The target is a DUF6950 domain-containing protein from Paracoccus.

Target sequence: MADRLGAFVEATASRPWDWATDNCTFWVADWALMRWGADFAARYRDRCRSEADAAALTAGGLVALVEPEIALPRKDAPAEGDIGVIEFRGRQVSAIWSGSHWLIRTPRGVAMVRARAIAIWGD

Starting nanobody, numbered sequentially along the chain: QVQLQESGGGLVQPGGSLRLSCAASGSISSISQAGWYRQAPGKQREPVAISLYNGATVYAEPVKGRFTISRDNAQNKVYLQMNSLKPEDTAVYYCWLRLRGKRERSWGQGTQVTVSS

All structures and binding effects described here are model predictions, and experiments might show otherwise.

The R98D mutant, in the nanobody's CDR3, is predicted to weaken binding greatly. In the starting design, which is the initial reference, Arg98 forms a salt bridge with target Asp39 and touches Ala42, while lying close to the like-charged target Arg45. The mutant cannot be placed reliably on the target, possibly because its new carboxylate is repelled by Asp39.

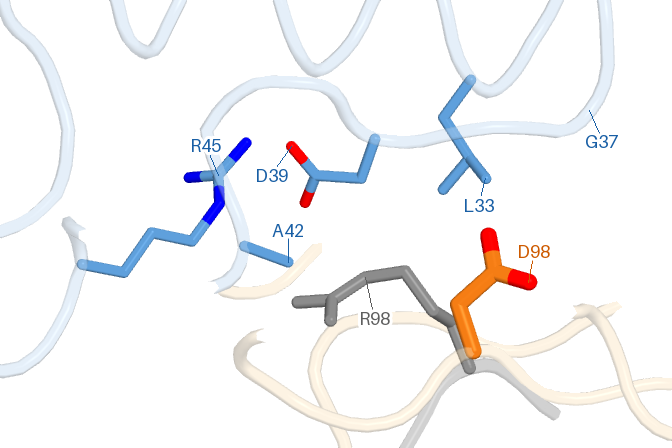
R98D laid onto the reference pose near target Leu33, Asp39, Ala42 and Arg45, with the old side chain gray, the new one orange and target residues blue. Each close-up shows one of several predicted models, with close polar atoms joined by dashes; the text follows the consensus of the predictions, so the two can differ.

The R98I mutant ranks higher and becomes the reference. Ile98 gives up the salt bridge and rests against target Leu33, which binder Ile50 now also reaches; binder Gln33 loses its hydrogen bond to target Asp30. Nonpolar contact with Leu33, together with relief from the charge of Arg45, appears to be worth more than the lost polar bonds.

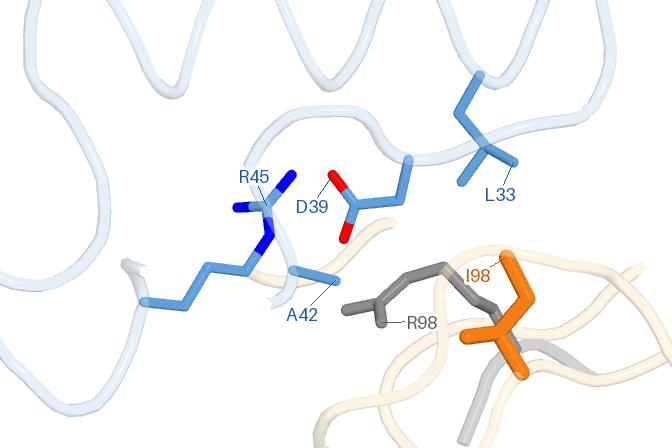
R98I with target Leu33, Asp39, Ala42 and Arg45.

The calculation strongly disfavors R103E, also in CDR3. Arg103 lies against target Ala38, Asp39 and Glu69, making a backbone-to-backbone hydrogen bond with Asp39 and a salt bridge with Glu69. No dependable binding mode emerges for the mutant. Glutamate probably turns attraction into repulsion at this acidic patch.

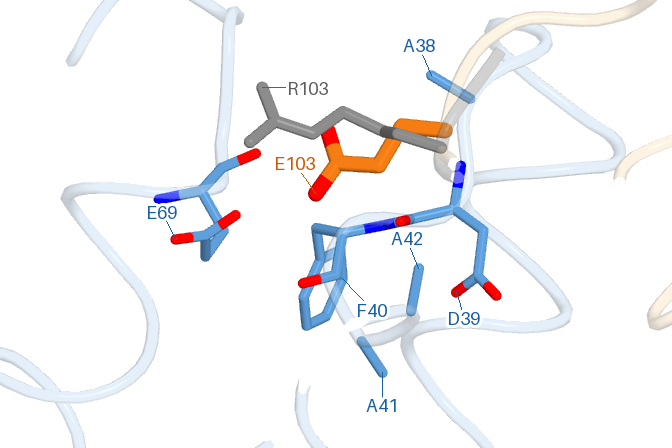
R103E laid onto the reference pose near target Ala38, Asp39 and Glu69.

A CDR2 mutant combining G55S and V58P is far inferior by the score. Ser55 contacts target Thr12 and Arg15, whereas glycine only grazed Arg15. Pro58 keeps target Ala7 and adds Ala11, but loses the contacts valine made with Phe8 and Met34. Binder Ile50, Leu52 and Gln33 also lose interactions with target Leu33, Asp30 and Asp39, respectively. Reduced hydrophobic contact or altered backbone geometry could be responsible, and the two changes cannot be judged separately.

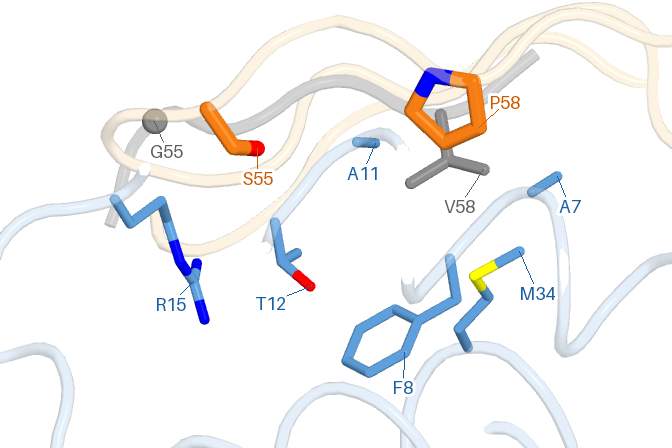
G55S and V58P with target Ala7, Phe8, Ala11, Thr12, Arg15 and Met34.

Pairing A56M in CDR2 with R105N in CDR3 is predicted to weaken binding sharply. In the reference, Ala56 sits against target Arg15, while Arg105 touches target Gly37 and hydrogen-bonds to its backbone. The mutant's position on the target is too uncertain for contacts to be assigned. Methionine may be too long for its site, or asparagine too short to replace arginine.

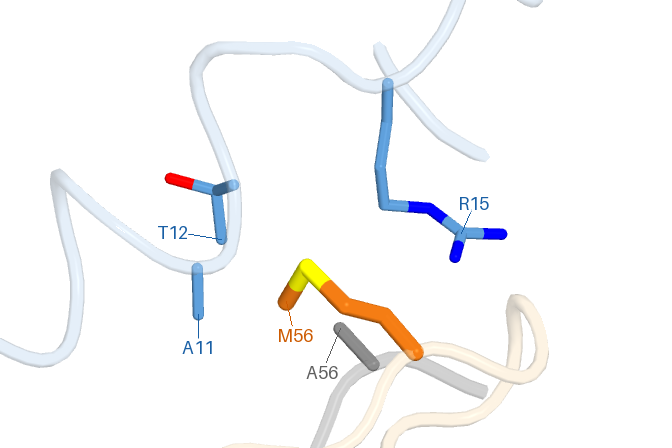
A56M with target Ala11, Thr12 and Arg15.

The R103T mutant ranks far lower. Thr103 retains the backbone hydrogen bond with target Asp39, but loses the Glu69 salt bridge and the packing against Ala38, Asp39 and Glu69. Binder Arg105 also loses its bond to target Gly37, and binder Ala56 its contact with target Arg15. Because a neutral residue fares poorly here, as an acidic one does, arginine's reach and positive charge both seem likely to matter.

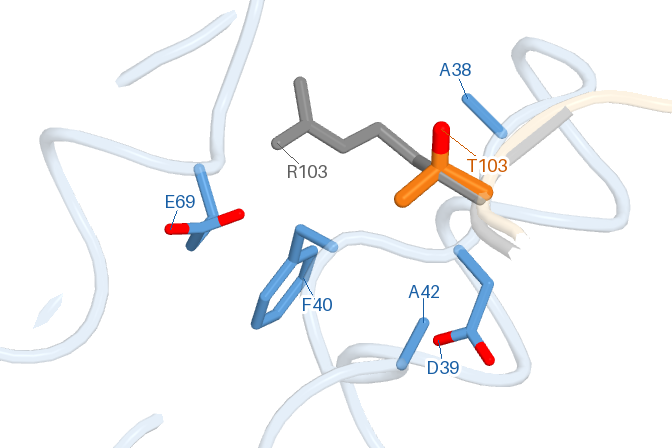
R103T with target Ala38, Asp39 and Glu69.

Together, Q33H in CDR1 and A56V are favored by the calculation, and this mutant is the new reference. Binder His33 preserves glutamine's contact with target Leu33 and its hydrogen bond to Asp39, and additionally packs against Asp39. Val56 touches target Thr12 as well as Arg15. Binder Asn54 gains a hydrogen bond to the backbone of target Thr21 but loses packing with Asp22, and binder Leu52 leaves target Phe8. Both new side chains plausibly fill the interface better, although their individual shares are unknown.

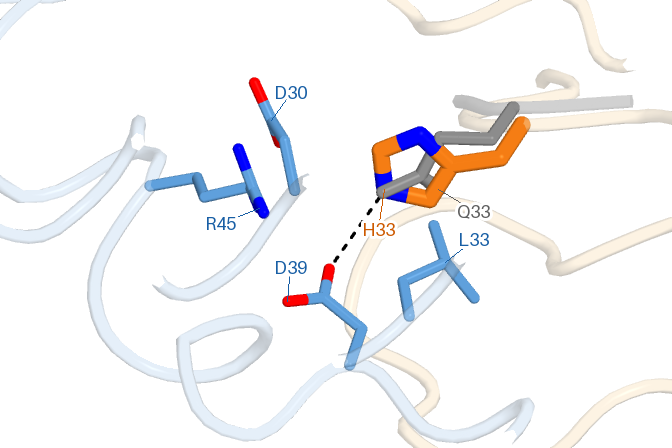
Q33H with target Asp30, Leu33, Asp39 and Arg45.

The V56D mutant is inferior by the score. Asp56 keeps the contacts with target Thr12 and Arg15 and even forms a salt bridge with Arg15. However, binder His33 abandons target Asp39 for a hydrogen bond to Asp30, and binder Ile50 loses target Leu33, while binder Leu52 regains target Phe8. The new ion pair may not repay this rearrangement and the cost of drawing a carboxylate out of water.

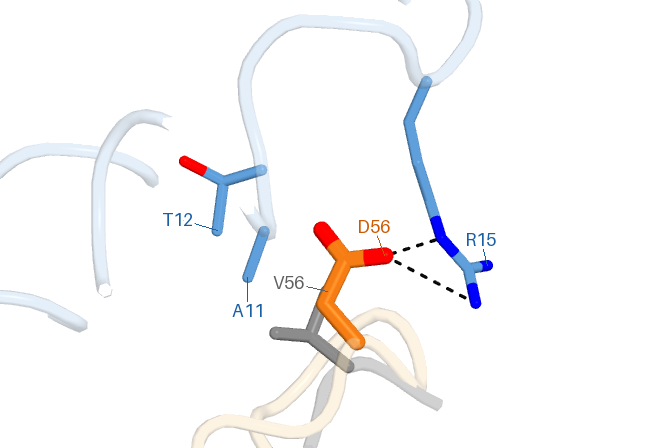
V56D with target Ala11, Thr12 and Arg15.

With K102Q in CDR3, the ranking is essentially unchanged, and the reference is retained. Lysine and glutamine both merely brush target Asp39 and Ala42, which suggests that this charge contributes little to the interface.

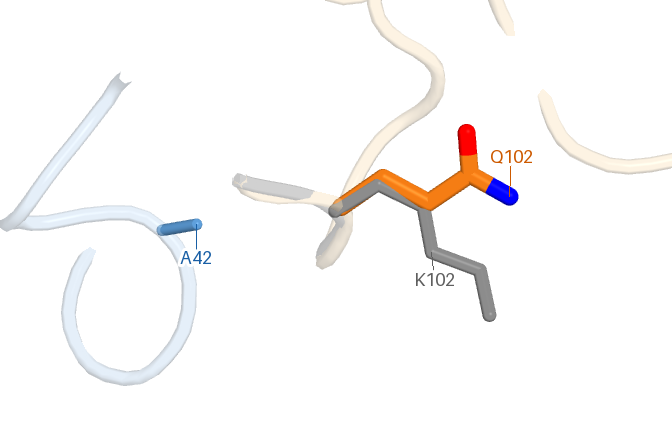
K102Q with target Ala42.

The combination of L52V in CDR2 and G101S in CDR3 is strongly disfavored. In the reference, Leu52 lies against target Asp30, and Gly101 has only marginal contact with target Ala42. The calculation finds no trustworthy complex for the mutant. Valine may fall short of the target surface, or serine may restrict a loop conformation that glycine allows.

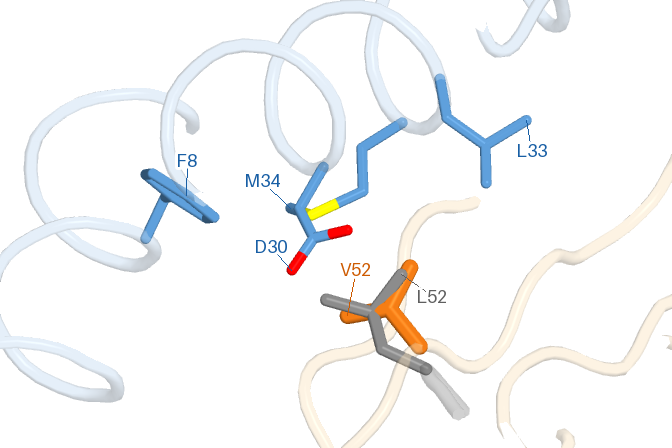
L52V with target Phe8, Asp30, Leu33 and Met34.

At the same positions, L52P with G101D also ranks far lower. The placement is again uncertain, so there are no new contacts to compare. Proline shortens the side chain and constrains the backbone, while aspartate adds negative charge to a loop that faces acidic target residues; either could be costly.

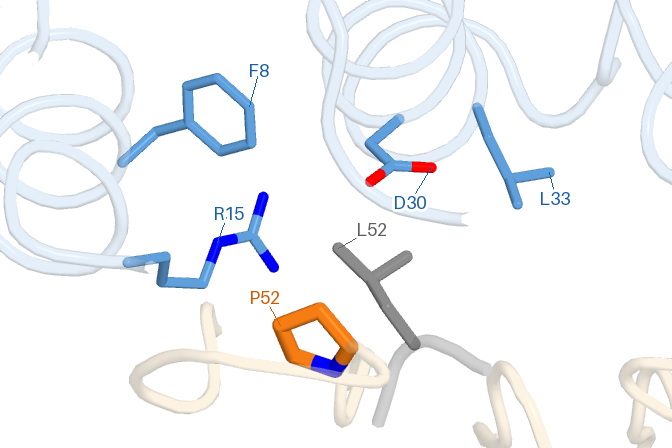
L52P with target Phe8, Arg15, Asp30 and Leu33.

A mutant carrying V56A and the CDR3 change R100E is predicted to weaken binding. Ala56 keeps target Arg15 but no longer reaches Thr12. Arg100 forms a salt bridge with target Asp46, despite the nearby positive charge of target Arg49, whereas Glu100 scarcely meets Arg45 or Asp46. Binder His33 again moves from target Asp39 to Asp30. Each change removes an interaction, and both may contribute to the decline.

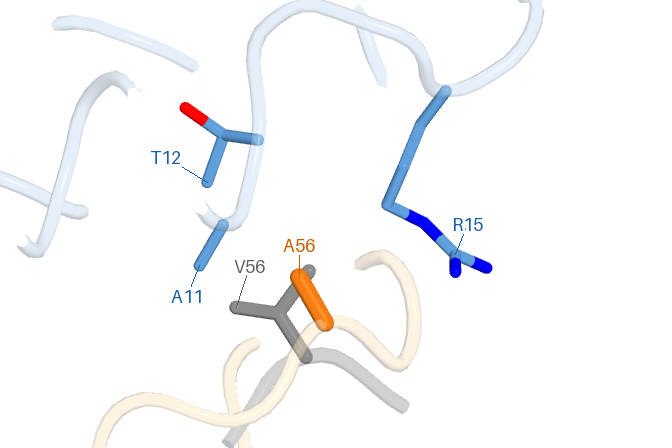
V56A with target Ala11, Thr12 and Arg15.

The calculation disfavors the CDR2 change I50S combined with R105Q. Ile50 contacts target Leu33 and Met34, but the smaller, polar Ser50 reaches only Met34. Gln105 stays against target Gly37 and hydrogen-bonds with it backbone to backbone. Binder His33 shifts to target Asp30, and binder Asn54 loses its backbone hydrogen bond to target Arg15. Binder Leu52 gains target Phe8 and Met34, apparently without compensating. Poorer coverage of Leu33 is a plausible cause, though neither change is tested alone.

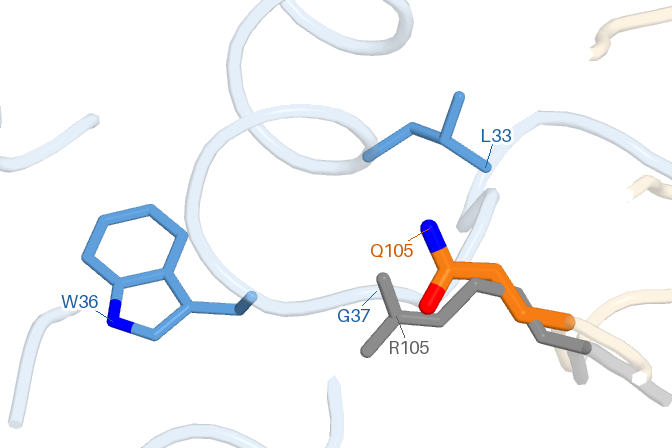
R105Q with target Leu33, Trp36 and Gly37.

The mutant with Y59L in CDR2 and R100L ranks lower. Tyr59 only skims target Ala7, and Leu59 makes no persistent target contact. Leu100 still touches target Asp46 but cannot form a salt bridge, and binder His33 once more trades target Asp39 for Asp30. Both mutants lacking the Arg100 bridge fall below the reference, which suggests that it is useful, although each carries a second change.

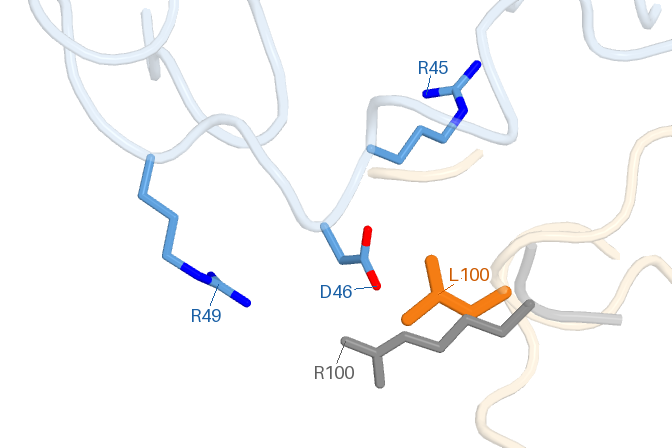
R100L with target Arg45, Asp46 and Arg49.

Combining Y53R in CDR2 with L99F in CDR3 is predicted to strengthen binding, and the reference now carries both. Tyr53 touches target Thr21 and Arg45, and hydrogen-bonds to Arg45 and the backbones of Ala20 and Thr21. Arg53 keeps only the packing against Arg45 and adds a salt bridge with target Asp46. Binder Asn54 loses target Thr21, and binder Val58 loses target Phe8. The new bridge is the most evident explanation for the gain. Neither leucine nor phenylalanine at position 99 has lasting contact with the target, but an indirect effect on the loop remains possible.

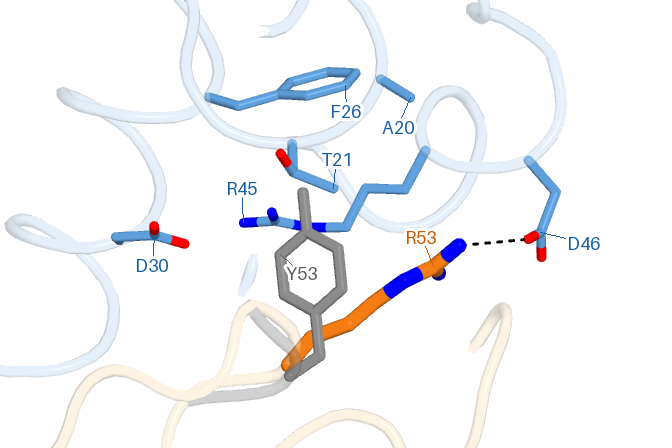
Y53R with target Ala20, Thr21, Arg45 and Asp46.

The L52A mutant is far inferior by the score. Alanine hardly reaches target Asp30, against which leucine rests. Binder His33 switches from target Asp39 to Asp30, and binder Ile50 loses target Leu33, although binder Trp96 gains it. This single change suggests that leucine's bulk holds the surrounding contacts in place, consistent with the poor results for mutants containing valine or proline here.

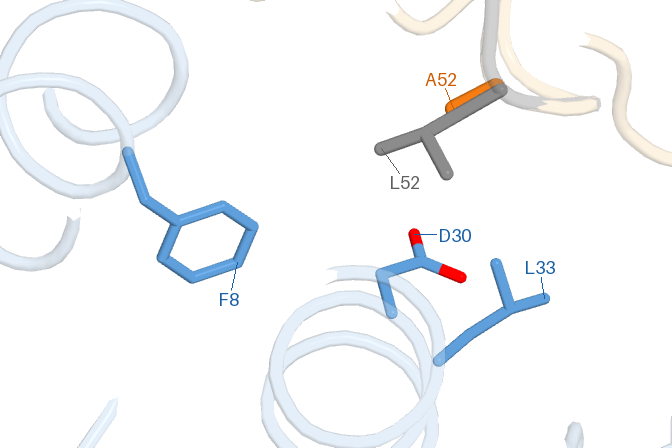
L52A with target Phe8, Asp30 and Leu33.

The best design overall carries Q33H, Y53R, A56V, R98I and L99F. It ranks far higher than the starting nanobody, and its interface is predicted with confidence.

Final sequence: QVQLQESGGGLVQPGGSLRLSCAASGSISSISHAGWYRQAPGKQREPVAISLRNGVTVYAEPVKGRFTISRDNAQNKVYLQMNSLKPEDTAVYYCWLIFRGKRERSWGQGTQVTVSS

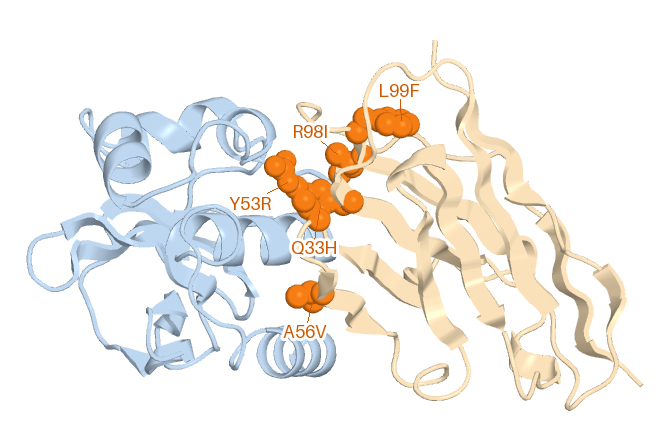
The final complex, with the target pale blue, the binder pale orange and side chains that differ from the start shown as orange spheres.

For this target, the predictions favor a binder that covers the nonpolar patch around target Leu33 and Met34 with aliphatic side chains, here Ile50, Val58 and Ile98, and keeps a full-sized leucine at position 52 against target Asp30. At position 98, hydrophobic contact is preferred even to a salt bridge. They also favor arginines facing the target's acidic residues: most clearly Arg103 at Asp39 and Glu69, and, on evidence from paired changes, Arg53 and Arg100 at Asp46.

The favored design also has compact, nonpolar Val56 beside target Thr12 and Arg15, Asn54 hydrogen-bonded to target Arg15 and Asp22, and Arg105 bonded to the backbone of target Gly37. Binder His33 is best paired with target Asp39, since its shift to Asp30 repeatedly accompanies lower rankings. Position 102 tolerates the loss of its charge. The predictions argue against acidic residues at binder positions 56, 98 and 103, and against shortening the side chains at 52 and 103. Mutants with proline in CDR2 or without Gly101 also fare poorly, though those changes are never seen in isolation.